Target: a carboxypeptidase regulatory-like domain-containing protein from Bacillota.

Target sequence: MLLDGYVKSKNNTPIAGAKIEIKNNSFATIYCAESNEDGYYQFDIPEGKYPFLTAVKGYAVNYLEYWCQNIPLSENTSLDISFDTLEIYGLHVFSVKGAGNGLMIYFRPMSLVKFQQGNENIAPDDISIHVKVDGEETAIIAKNTVAELAADREMTAYLIQVEGTDAWNKIEIQIVDTDSHYGAAAIFNPCV

Starting minibinder sequence: MEITERRVQIIKRVLSKIFRKFGPSPMSDQIKAEVFELAENSDDDDEFLESLEELFKEFGIELD

Every structure and binding outcome described here was computed, not measured.

The first mutant, T4->E/I11->V/F36->L, was predicted to bind more weakly than the starting design, which remained the reference. Binder T4 and I11, on helix 1, had rested against target Q161 and F94/L159 respectively, and F36, on helix 2, against target H92, F94 and Y106. The mutant had no reliable placement, perhaps because smaller side chains left this aromatic patch underfilled.

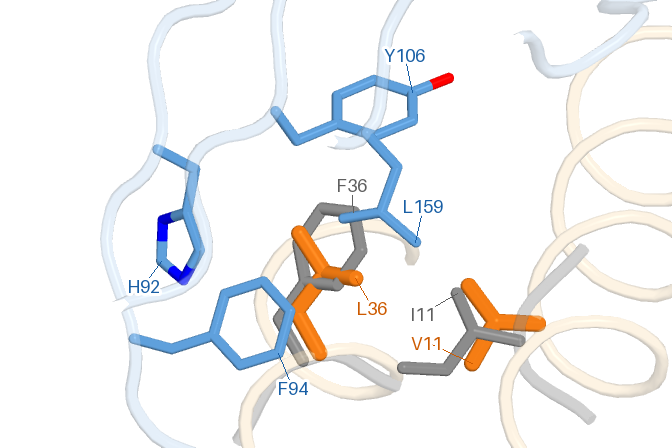
F36->L and I11->V near target H92, F94, Y106 and L159, with old side chains in gray, new ones in orange and target residues in blue. Dashes in these pictures mark polar contacts in a single prediction; a bond that most other predictions lack is treated as absent in the text.

With L15->Q/F19->M/F36->Y, the modelled interaction got weaker. On helix 1, binder L15 had packed against target Y106 and V146, and F19 against target E148, L149, A150 and M155. No dependable pose emerged. Glutamine and tyrosine brought polar groups to formerly hydrophobic contacts, a possible cost if those groups found no partners.

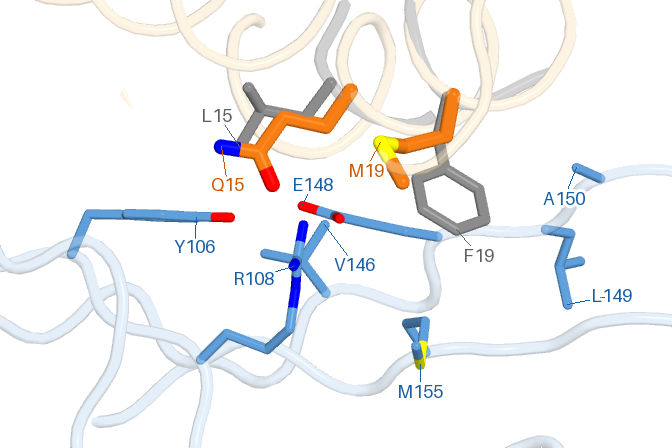
F19->M and L15->Q, overlaid on the reference pose, near target Y106, V146, E148 and L149.

L15->F/G23->T/A33->K was predicted to bind more weakly, and its position on the target was uncertain. Binder G23, in a loop, had made no consistent contact, and A33, on helix 2, had only grazed target H92. A rigid ring at position 15 may have fitted poorly beside target Y106 and V146, though all three mutations added bulk.

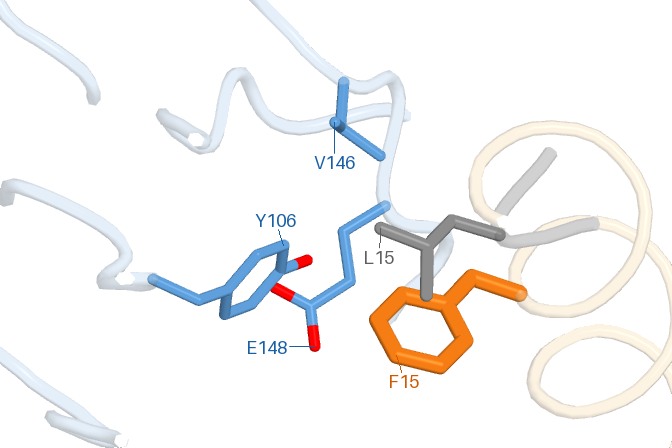
L15->F near target Y106, V146 and E148.

For S16->A/F19->W/G23->F, predicted binding weakened. Binder S16, on helix 1, had hydrogen-bonded to the backbone of target A147, which an alanine side chain cannot do. Without a trustworthy pose, that loss could not be separated from possible crowding by the larger aromatics.

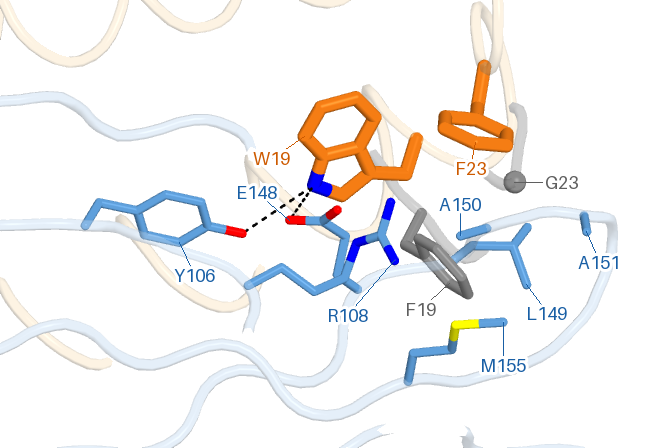
F19->W and G23->F near target Y106, R108, E148, L149 and M155.

M1->L/R20->Y/F36->S gave a weaker modelled interaction and no clear binding mode. Binder M1 had only brushed the target, and R20 had bonded to target L149 backbone to backbone, which tyrosine could in principle also do. The likelier liability was serine at position 36, too small and polar to cover target H92, F94 and Y106.

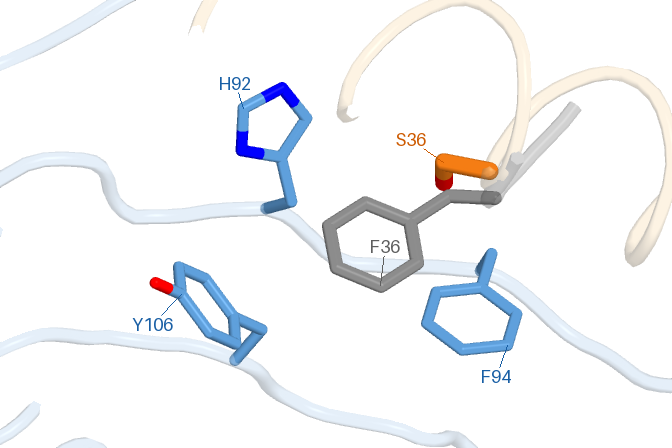
F36->S, overlaid on the reference pose, near target H92, F94 and Y106.

The mutant K12->R/F19->W/P24->A was predicted to bind more weakly. Binder K12, on helix 1, had lightly touched target N144, T145 and V146, and loop residue P24 had skimmed target R108 and R153. The complex was again poorly defined. Tryptophan at position 19 had now appeared in two such mutants, suggesting a poor fit without proving it.

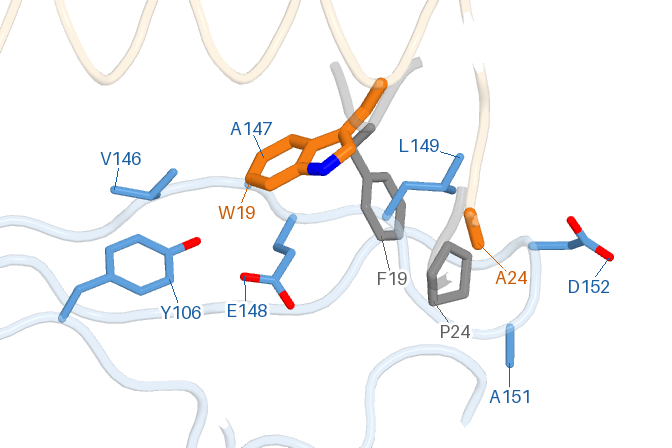
F19->W and P24->A near target Y106, E148, L149 and D152.

After R7->D/I11->Y/L15->K, the modelled interaction was weaker, with no settled pose. Binder R7, on helix 1, had leaned on target V96, next to the hydrophobic contacts of I11 and L15. Two charged replacements and a bulky tyrosine probably suited this largely nonpolar surface poorly.

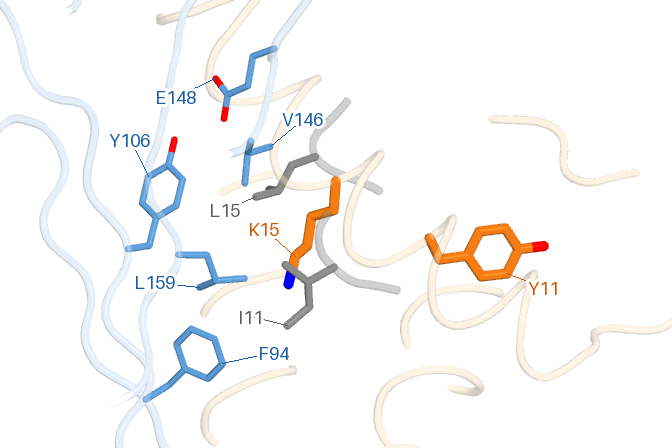
L15->K and I11->Y, overlaid on the reference pose, near target F94, Y106, V146 and L159.

Q9->N/L15->Q/N41->I was also predicted to bind more weakly and could not be placed reliably. Binder Q9 had hardly reached target N144, and N41, on helix 2, had bonded to target K97 through its backbone. Neither side chain had an evident role, so suspicion fell on the polar amide replacing L15 against target Y106 and V146.

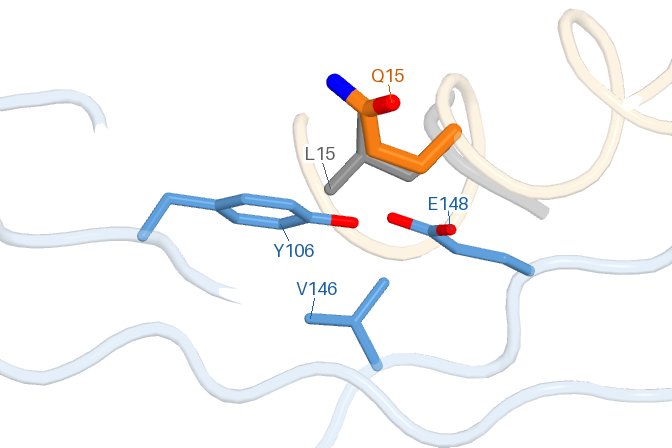
L15->Q near target Y106, V146 and E148.

I11->R/A33->S/N41->S weakened the modelled interaction, leaving the binding mode unresolved. Binder I11 had supplied hydrophobic packing against target F94 and L159. Burying a charge there plausibly cost more than the two serines did, although the mutations were not tested separately.

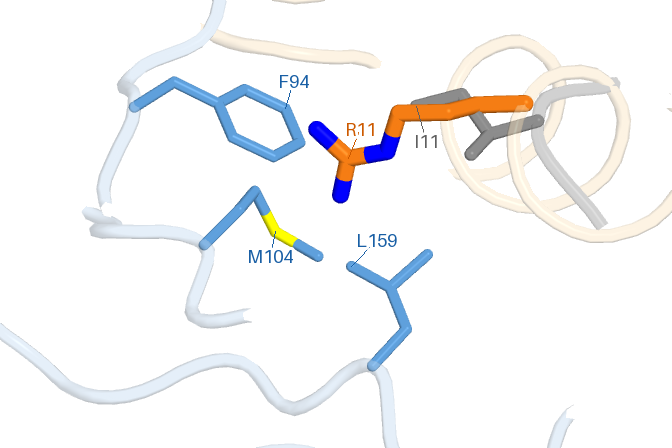
I11->R, overlaid on the reference pose, near target F94, M104 and L159.

L15->M/S16->N/P24->H was predicted to bind far more tightly and became the reference. Where proline had made only glancing contact, binder H24 hydrogen-bonded to the backbone of target E148 and packed against target E148, R153 and M155. Binder M15 kept leucine's contact with target V146 but not Y106, and N16 traded the A147 hydrogen bond for packing on target L149.

Elsewhere, binder V8 gained contact with target N144, F19 lost target A150 and M155, and K32 lost its hydrogen bond to target Y106. Histidine, with a ring that can both pack and hydrogen-bond, may have anchored the loop, but the gain belonged to the three mutations together.

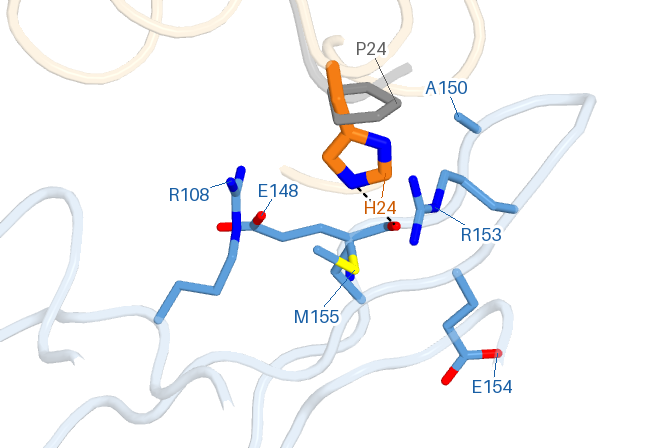
P24->H near target R108, E148, R153 and M155.

With K12->F/M15->Q/N16->Q, the modelled interaction got much weaker than that of the new reference. Binder K12 had hydrogen-bonded to the backbone of target T145 and, like M15, packed on target V146, while N16 lay against target L149. No credible pose remained. Phenylalanine could not supply lysine's hydrogen bond, and glutamine probably made a poor partner for valine.

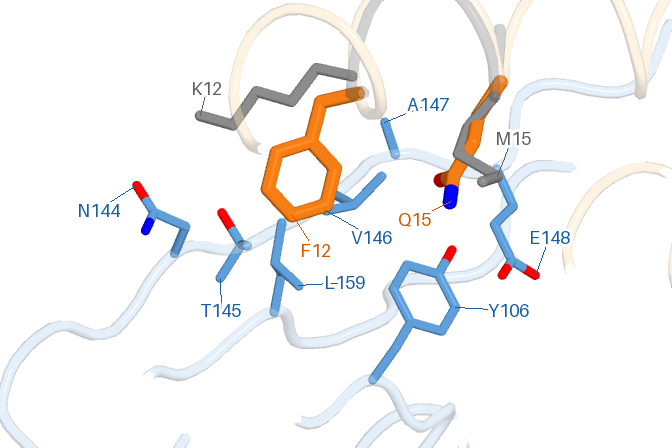
K12->F and M15->Q, overlaid on the reference pose, near target Y106, T145 and V146.

I11->F/F19->H/F36->W was predicted to bind much more weakly, and its placement was uncertain. Binder I11 and F36 had both packed on target F94, so enlarging them together may have crowded that ring. Histidine also offered a more polar surface than F19 had to target E148 and L149.

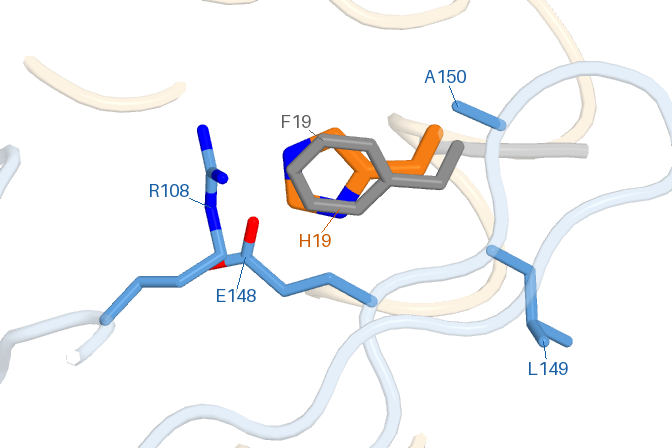
F19->H near target R108, E148, L149 and A150.

For M1->N/V8->L/H24->M, predicted binding fell sharply. Binder M24 still packed on target E148 and M155, but lost histidine's backbone hydrogen bond to E148 and its contact with R153. Binder N1 kept its contacts with target G100 and Q161 but lost A99, L8 still met target N144, and N41 lost its bond to target K97. This pattern suggested that packing alone was insufficient at position 24, though the other mutations may have contributed.

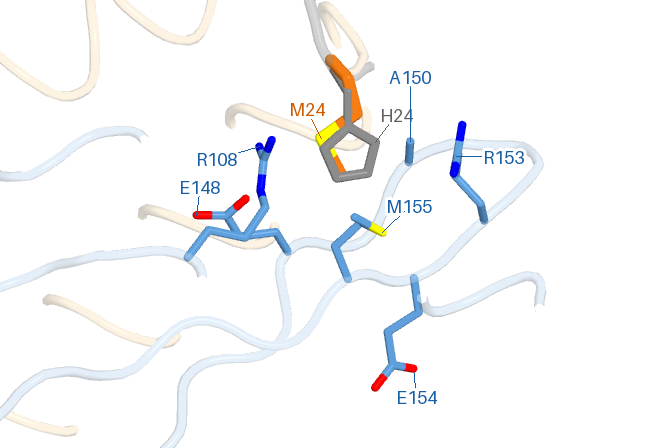
H24->M near target R108, E148, R153 and M155.

F19->L/H24->P/D43->Y made the modelled interaction far weaker and left no convincing pose. Restoring proline removed the binder side chain that had bonded to target E148, and leucine offered less surface to target E148 and L149. Tyrosine could not replace the salt bridge from binder loop residue D43 to target K97. Any of these losses could have mattered.

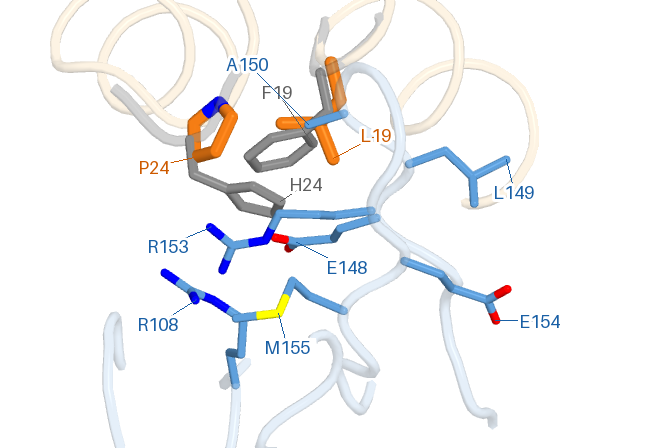
H24->P and F19->L near target E148, L149, R153 and M155.

The single mutant E40->R was predicted to bind more tightly and was carried forward. On helix 2, binder E40 had packed on target F94 and hydrogen-bonded to target S95, including its backbone. Arginine kept only the packing. Binder R7 gained contact with target F94, while N41 lost its bond to target K97. The contacts did not readily explain the gain, though a better charge match with this acidic target was one possibility.

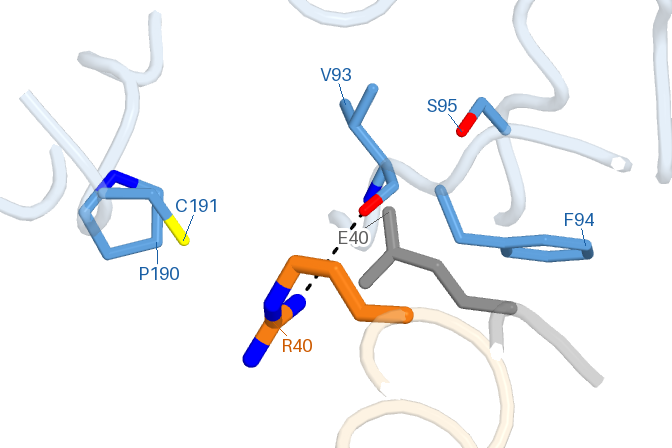
E40->R near target V93, F94 and S95.

With P26->F/A33->G/F36->M, the modelled interaction got stronger, and this mutant became the reference. All three sites lay on helix 2. Binder position 26 still made no consistent contact, G33 grazed target H92 as alanine had, and M36 packed on target H92, F94 and Y106 as phenylalanine had. Flexible methionine may have fitted those rings better, but the unchanged contacts did not reveal which mutation helped.

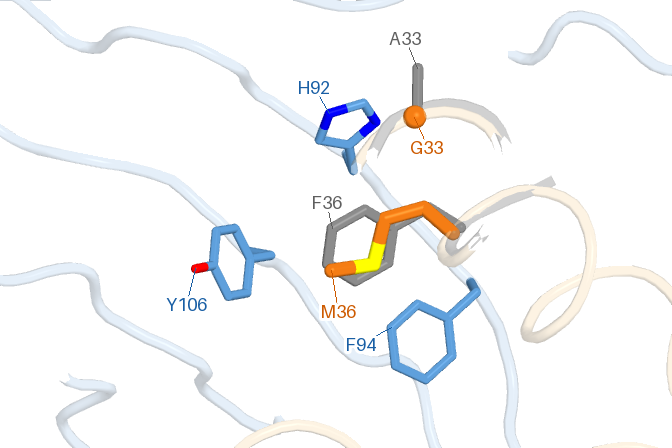
F36->M and A33->G near target H92, F94 and Y106.

The reversion M15->L was predicted to bind far more weakly. Binder M15 had been packing on both target Y106 and V146, and with leucine the complex no longer had a reliable pose. This single mutation isolated the importance of methionine in this background. Since leucine is also hydrophobic, the preference probably reflected methionine's longer, unbranched shape.

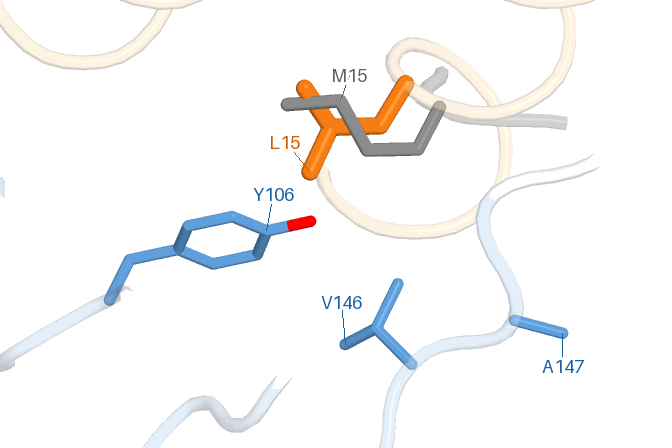
M15->L near target Y106, V146 and A147.

The best design carried L15->M/S16->N/P24->H/P26->F/A33->G/F36->M/E40->R. It was predicted to bind far more tightly than the starting design, with a confidently modelled interface.

Final sequence: MEITERRVQIIKRVMNKIFRKFGHSFMSDQIKGEVMELARNSDDDDEFLESLEELFKEFGIELD

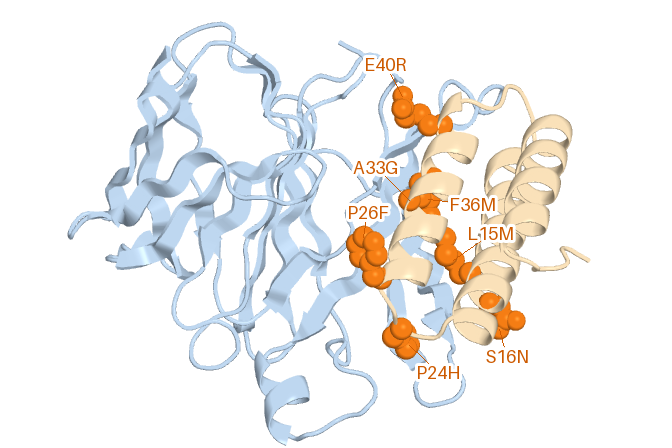
The final complex, with the target in pale blue, the binder in pale orange and side chains that differ from the start as orange spheres.

Overall, the predictions favored hydrophobic packing across the target's strands, with polar anchors around it. Methionine at binder position 15, against target Y106 and V146, was the clearest preference. Binder I11 covered target F94, Y106 and L159, M36 covered target H92, F94 and Y106, and F19 lay on target E148 and L149. Arginine was favored over glutamate at binder position 40, beside target F94.

Among the polar anchors, binder H24 combined packing with hydrogen bonds to the backbone of target E148 and R153. Binder T4 hydrogen-bonded to target Q161, and R20 paired its backbone with that of target L149. Salt bridges joined binder D29, K32 and D43 to target R108, E148 and K97, respectively.

The predictions argued against leucine at binder position 15. More tentatively, because these mutations came in groups, they disfavored polar, charged or aromatic residues at 11 and 15, serine or larger aromatics at 36, and replacing F19 or H24.